The target is Protein Abitram from Diptera.

Target sequence: MKTKSSEELSQFYYTPDLSSFVRDVRIPDITEEYDPVKSYPSVVDRFYTRYYFVRPEKKDEDHMVLVHSNRICLIGLSPKHVALQKGIASVTYDIGNYDRSKNQVSGKAKKGGMQLQPGTALALVKCIDGSEYKVVSSITGRLIEVNSRIVENPKMMESEGEGYVAIVLPRLDKVETIKASLMTEEQYNEFINQELDQ

Starting minibinder sequence: MSDLRKLVKYYHPYAARMVIYLLKAFAKKMGDTPAGKEAKEIAEELEKDPYSKLPPPDPDDPLAPLFARRGYKAAKKILKELAEKYS

A model of the two together, with the target as the first chain:
């Protein structure tokens, strides 16, 4: 005679102990399979698509938006940004009422990041000549992280991948609208070429 | 898990690899149980997608930590659903 139902016994034998399994399984290092001897395309060319945020009233202050296929975006300066030409002396995420470096995604799978609009300031860049430029989100989304390394080493912003300012997560249903609001790499190259001919 | 290709396409290939790794580890632990067999089948289906075979992220990929967390979370969700299905 069954003291426990067959379903209870089946649950015991077939239902995993997820808490034990999760604690006991080694999580692989994310770069474990990366072989530095092999020739790989850049991380940007491998996994991202380049877009550019251009504002007519902010000449030479274009932003680059690197869109991953999983919709996560890296926000940075366009390589043509005037601040990169002048030389960046310092970067701060402490802008008025907000310090973006204090953004935290709370605990157990919860999202706590700040909501951003395209014009929302993320950082203030001060150039060697004393001029200052705000770095804006360029897109609507949730702030996931800032790049604290550019505070310690502003020259890193010259790199399109490692020199990012922020990681922003747009809503999935907004991704195509966001891409449509930006210039593609081809459009941006044409835009820049036209400006050079002037 | 009817839309496994979205997992591979919308998450970095490393996230897919992590899901495959975790499903195979679970299948090995569960052996011939129905949950173990389905976990193995899901892992094998994910392995067939060419996107899952793209090179791993390099050490300087700013999104690699997020991909690791998303892969782990996705694997836990799949395993939880398998446990509920066969409870």
């Amino acid at each position: 005679m069954k003291t426990k139902s067959s379903e209870e016994l089946s649950q015991f034998y077939y239902t995993p102990d997820l808490s034990s399994f999760v604690r006991d399984v080694r999580i692989p290092d994310i770069t474990e399979e990366y072989d530095p001897v092999k020739s790989y395309p850049s991380v940007v060319d491998r996994f991202y698509t380049r877009y550019y945020f251009v504002r007519p009233e902010k000449k030479d202050e274009d932003h680059m938006v690197l869109v991953h296929s999983n919709r996560i975006c890296l926000i940075g300066l366009s390589p043509k940004h005037v601040a990169l030409q002048k030389g960046i002396a310092s970067v701060t995420y402490d802008i008025g009422n907000y310090d973006r470096s204090k953004n935290q995604v709370s605990g157990k799978a919860k999202k706590g990041g700040m909501q951003l609009q395209p014009g929302t300031a993320l950082a203030l860049v001060k150039c060697i000549d004393g001029s200052e430029y705000k770095v804006v989100s360029s897109i609507t989304g949730r702030l996931i992280e800032v790049n604290s390394r550019i505070v310690e080493n502003p020259k890193m912003m010259e790199s399109e991948g490692e020199g990012y300012v922020a990681i922003v997560l747009p809503r999935l249903d907004k991704v195509e609208t966001i891409k449509a609001s930006l210039m593609t790499e081809e459009q941006y190259n044409e835009f820049i070429n036209q400006e050079l001919d002037q | 898990m009817s839309d496994l290709r979205k997992l591979v396409k919308y998450y970095h290939p490393y996230a897919a690899r992590m899901v495959i790794y975790l499903l195979k580890a679970f299948a090995k632990k569960m052996g011939d149980t129905p949950a173990g067999k389905e976990a193995k089948e899901i892992a094998e289906e994910l392995e067939k997608d060419p996107y899952s075979k793209l090179p791993p992220p390099d050490p300087d990929d700013p999104l690699a930590p997020l991909f690791a967390r998303r892969g782990y979370k996705a694997a836990k969700k799949i395993l939880k659903e398998l446990a509920e299905k066969y409870s």

All structures and binding effects here are computed by a model, not measured.

The first mutant is Asp61Val, in a binder loop whose contacts are unknown because the starting design cannot be placed reliably on the target. Computed binding goes down. The mutant cannot be placed either, so the structure offers no explanation.

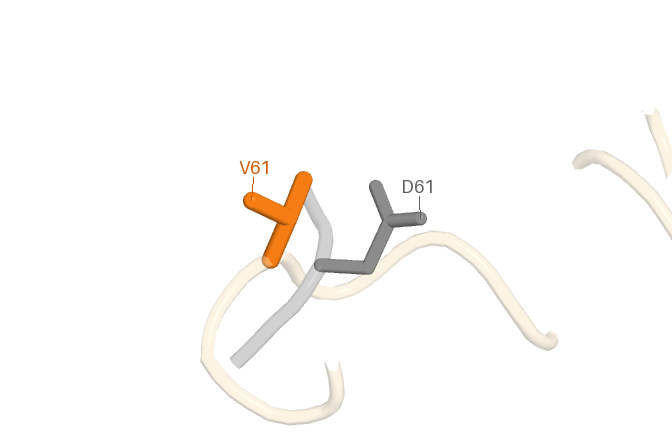
Asp61Val, with the old side chain gray and the new one orange; target residues, blue in other close-ups, are too distant to appear. These views use one predicted model apiece and draw its polar contacts as dashes; some don't hold up in repeat predictions, and the text doesn't count them.

Tyr14Phe removes a hydroxyl in the binder's helix 2, while Asp61Ser removes the loop residue's charge. Computed binding drops, and the pose remains uncertain. Either replacement could be responsible.

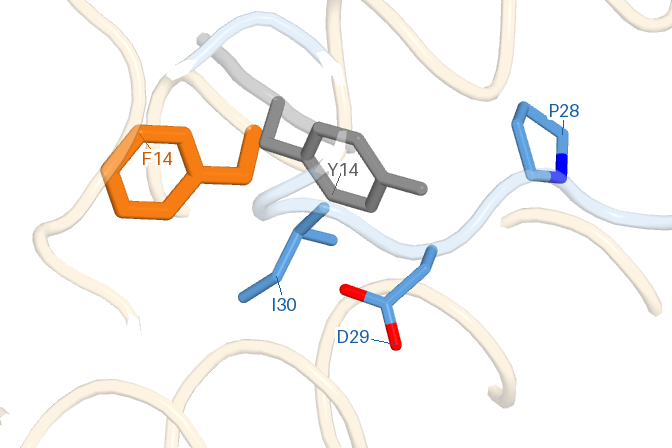
Tyr14Phe near target Pro28, Asp29 and Ile30.

Phe67Thr trades an aromatic ring in helix 4, its partners unknown, for a small polar group. This lowers computed binding. Lost hydrophobic surface may matter, though there is no dependable pose to check.

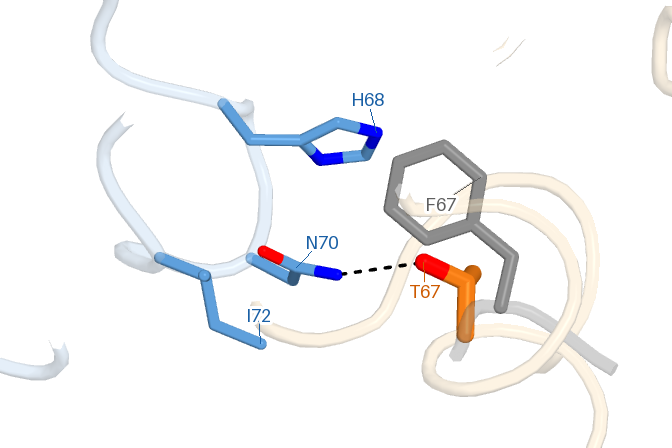
Phe67Thr with target His68, Asn70 and Ile72.

Phe67Ser removes the same ring, together with His12Asn in a binder loop. Again computed binding falls, with no reliable contacts to help tell the two effects apart.

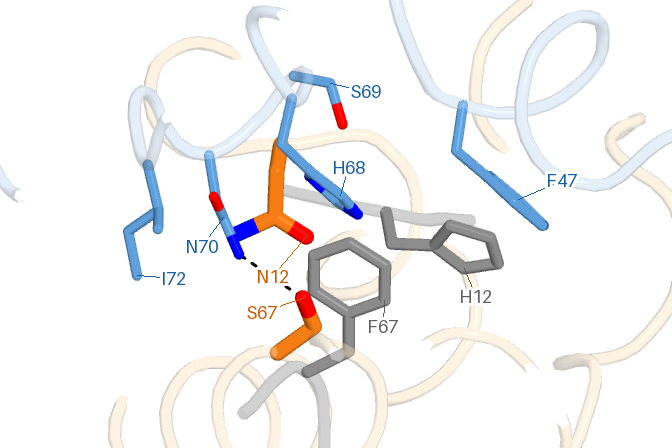
Phe67Ser and His12Asn with target Phe47, His68, Asn70 and Ile72.

Ala68Pro changes the neighbouring position in helix 4 of the still unplaced parent. Computed binding goes down, and no clear pose emerges. Proline lacks a backbone amide hydrogen and may disturb the helix.

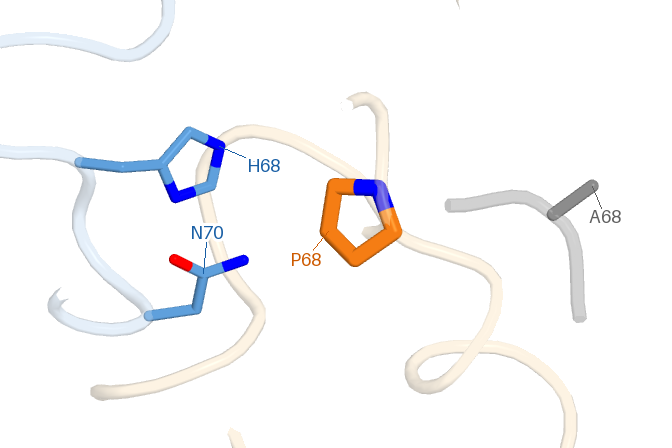
Ala68Pro near target His68 and Asn70.

Still on the starting design, Asp60Arg reverses a loop charge and Ala64Val enlarges a side chain in helix 4. Computed binding goes up, and this mutant becomes the parent. There is now a credible pose: Arg60 hydrogen-bonds to target Tyr34 and lies against target Glu162, while Val64 meets target Ile30. A positive charge probably suits that acidic neighbour, and valine offers the isoleucine more nonpolar surface, but neither replacement can be credited alone.

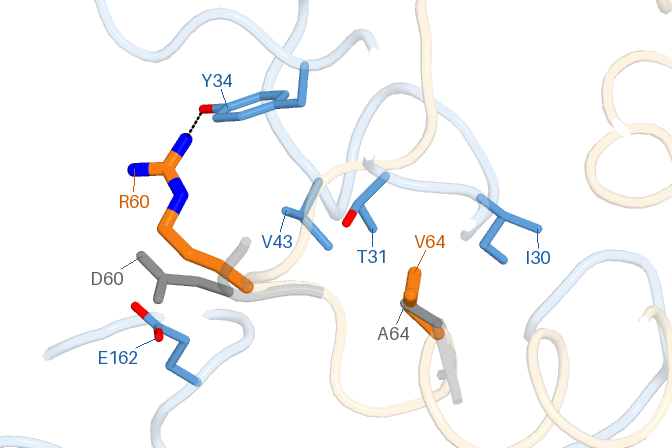
Asp60Arg and Ala64Val with target Ile30, Tyr34 and Glu162.

Asp61Glu lengthens a loop residue that, in the new parent, touches target Val43 and Tyr48 and hydrogen-bonds to the tyrosine. Computed binding falls sharply, and the pose becomes uncertain again. Since the charge is unchanged, the site probably depends on aspartate's exact reach, which would also fit the earlier valine and serine mutants.

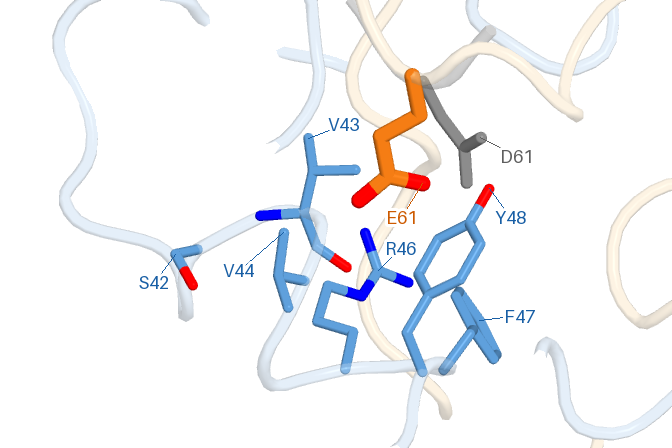
Asp61Glu overlaid on the parent's pose, near target Val43, Arg46 and Tyr48.

Ala68Phe puts a ring where a methyl group on helix 4 rests against target Ile30. The result is lower computed binding. Phe68 still touches that isoleucine, but the binder moves, suggesting that the extra bulk is hard to accommodate. Alanine may suit this spot by being both small and, unlike proline, comfortable in a helix.

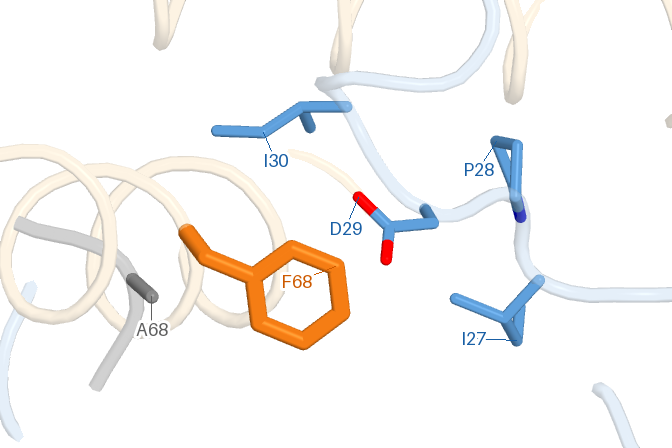
Ala68Phe beside target Ile27, Pro28, Asp29 and Ile30.

Leu54Glu puts an acid in place of a loop leucine that contacts target Phe47. Computed binding rises substantially, and the replacement is kept. Glu54 has no consistent partner at this stage, but the binder repositions: its Tyr11 and Ala15 reach target Ile30, its Met18 moves from target Ile27 to Glu33, and its Phe26 leaves target Leu18 and Phe21. The gain may come from this rearrangement, since the glutamate's own contacts do not explain it.

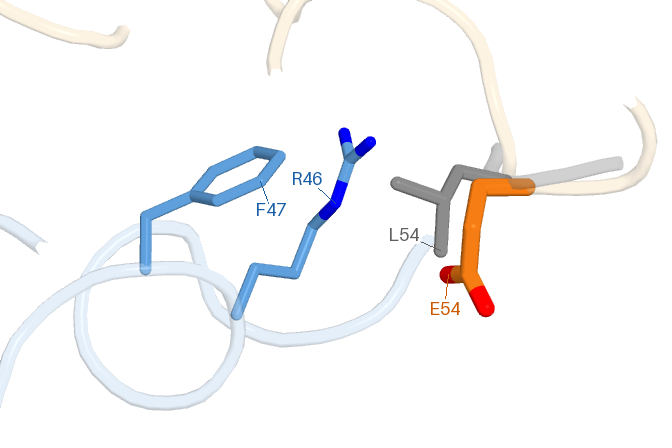
Leu54Glu near target Arg46 and Phe47.

Tyr10Trp enlarges a helix 1 residue that makes no lasting contact with the target. Computed binding goes down steeply. The tryptophan finds no regular partner either, yet binder Tyr11, Met18 and Pro55 lose target Ile30, Glu33 and Pro41, respectively. The effect looks indirect, perhaps through altered packing within the binder.

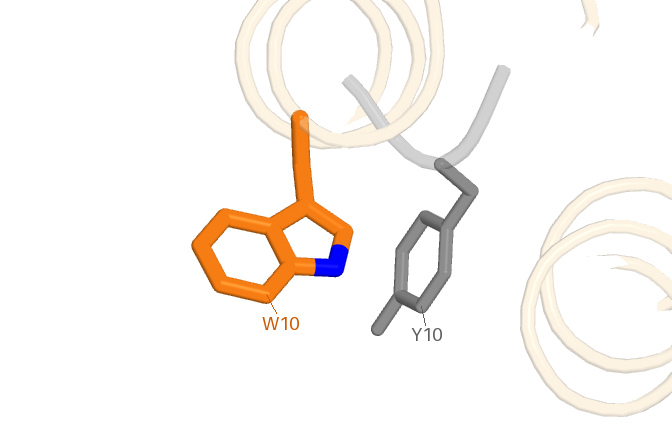
Tyr10Trp, with no target residue near enough to draw.

Asp58Lys reverses the charge of a loop residue lying against target Tyr34 and Val43. A large drop in computed binding follows, and the binder can no longer be placed with confidence. A long, positive side chain may fit poorly here, especially so close in sequence to the binder's own Arg60.

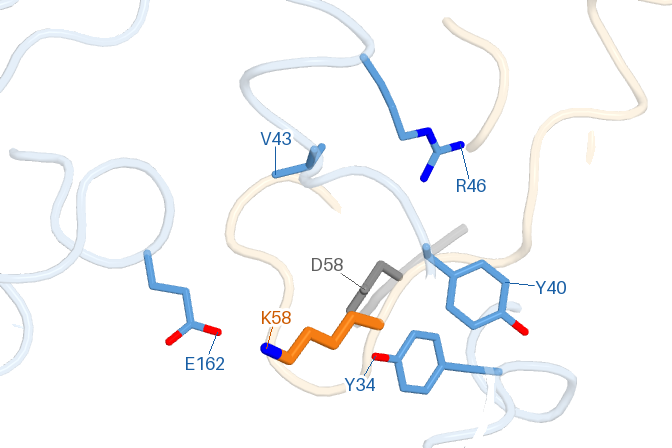
Asp58Lys among target Tyr34, Tyr40, Val43, Arg46 and Glu162.

Leu22Ala trims a helix 2 side chain that touches target Ile27 and Pro28. Computed binding goes up, making this the new parent. Ala22 keeps the contact with Ile27 as the pose adjusts. Binder His12 and Pro13 now meet target Phe47, and binder Tyr14 hydrogen-bonds to target Arg46; in exchange, binder Tyr11 and Ala15 leave target Ile30, and binder Met18 leaves target Glu33. The smaller, still nonpolar side chain plausibly lets the helix settle into a more favorable position.

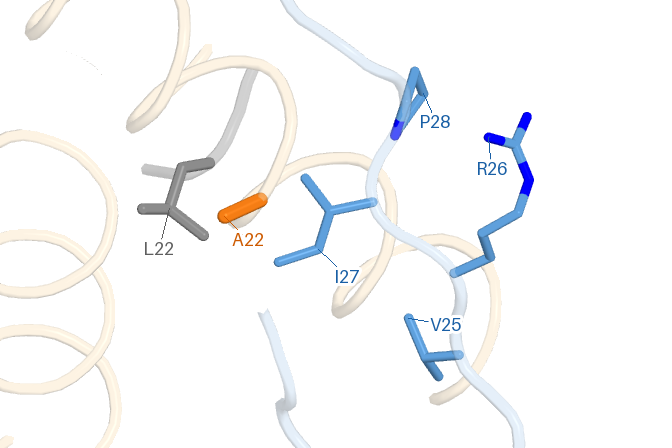
Leu22Ala beside target Val25, Arg26, Ile27 and Pro28.

Pro57Trp swaps a rigid loop residue resting on target Ile30 for a large aromatic one. Computed binding drops heavily. Trp57 keeps that contact and adds target Phe47 and His68, but the binder shifts, its Tyr10 reaching target Lys108 and its Lys29 pairing with target Asp24. The contacts just gained by binder His12, Pro13 and Tyr14 disappear. Tryptophan may compete with that segment for Phe47, and the loop may also miss proline's stiffness.

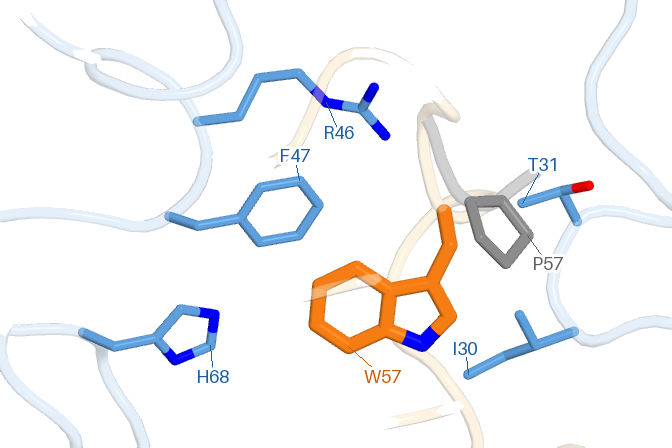
Pro57Trp with target Ile30, Arg46, Phe47 and His68.

Pro13Ser and Arg60Phe come together. In the parent, the helix 2 proline touches target Phe47, while the loop arginine hydrogen-bonds to target Tyr34 and contacts target Glu162. Computed binding is much lower. Ser13 still meets Phe47, and Phe60 lies against target Leu9, Thr31 and Tyr34 in an altered pose, where binder Tyr14 loses target Arg46 and binder Arg17 loses target Ile30. Phenylalanine cannot supply arginine's hydrogen bond or charge, and serine may loosen the start of the helix; either could contribute.

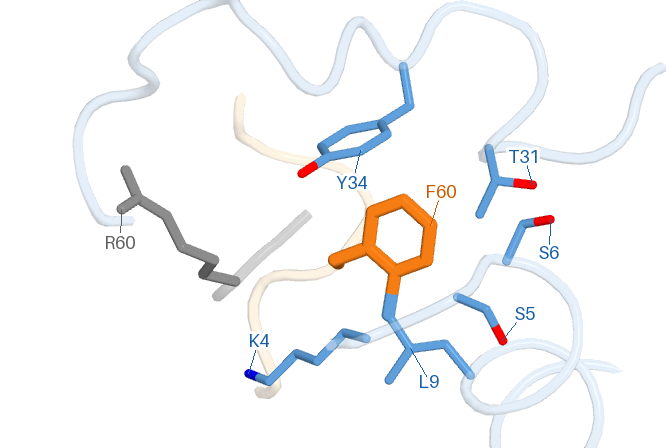
Arg60Phe near target Leu9, Thr31 and Tyr34.

Ala22Asp places a charge where helix 2 touches target Ile27, and Phe67Trp enlarges the helix 4 ring lying against target His68 and Asn70. Computed binding goes down markedly. Trp67 retains both partners, whereas Asp22 only grazes target Val22 and Ile27. Binder His12 and Lys29 gain target His68 and Asp24, respectively, but binder Tyr14 stops packing against target Arg46, and binder Tyr21 loses target Asp29 and its hydrogen bond to target Glu33. A carboxylate beside nonpolar side chains is a plausible cost, though the larger ring may share the blame.

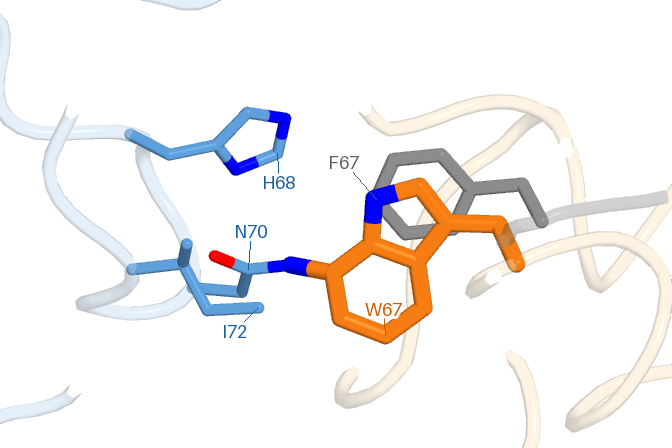
Phe67Trp with target His68, Asn70 and Ile72.

The best design carries Leu22Ala, Leu54Glu, Asp60Arg and Ala64Val. Its computed binding is far above that of the start, and its interface is predicted with confidence.

Final sequence: MSDLRKLVKYYHPYAARMVIYALKAFAKKMGDTPAGKEAKEIAEELEKDPYSKEPPPDPRDPLVPLFARRGYKAAKKILKELAEKYS

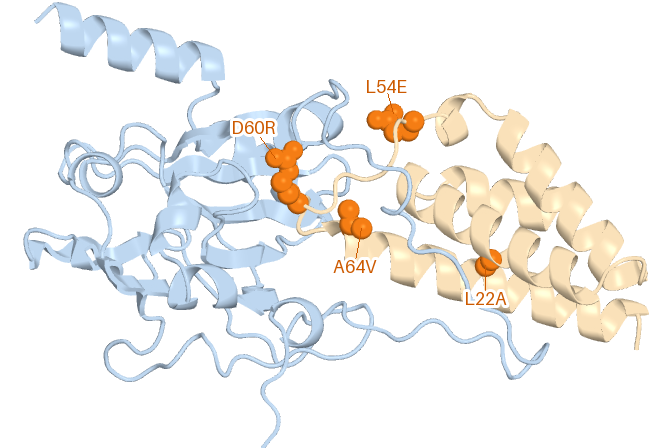
The final complex, with the target pale blue, the binder pale orange and the side chains that differ from the start as orange spheres.

The predictions favor a binder whose loop from position 54 to 62 closely matches the target around Tyr34, Val43, Arg46 and Tyr48. That means short aspartates at 58 and 61, hydrogen-bonding to target Tyr34 and Tyr48, proline at 57, and arginine at 60 beside target Glu162, although that arginine's gain is seen only together with Val64. Glutamate is preferred to leucine at 54, and in the final pose it forms a salt bridge with target Arg46.

On the helices, they favor compact nonpolar side chains facing the target's isoleucines: Ala22 against Ile27, and Val64 and Ala68 against Ile30. Binder His12, Pro13 and Tyr14 cover target Phe47, with the tyrosine hydrogen-bonding to target Arg46. Binder Arg17 and Tyr21 give target Glu33 polar partners, and binder Phe67 lays its ring against target His68 and Asn70.

The modelled outcomes argue against added bulk at binder positions 10, 57 and 68, proline at 68, lysine at 58, threonine at 67, even a conservative lengthening of Asp61 and, less certainly, an acid at 22. Extra contacts from one large side chain need not raise predicted binding when they displace the rest of the binder.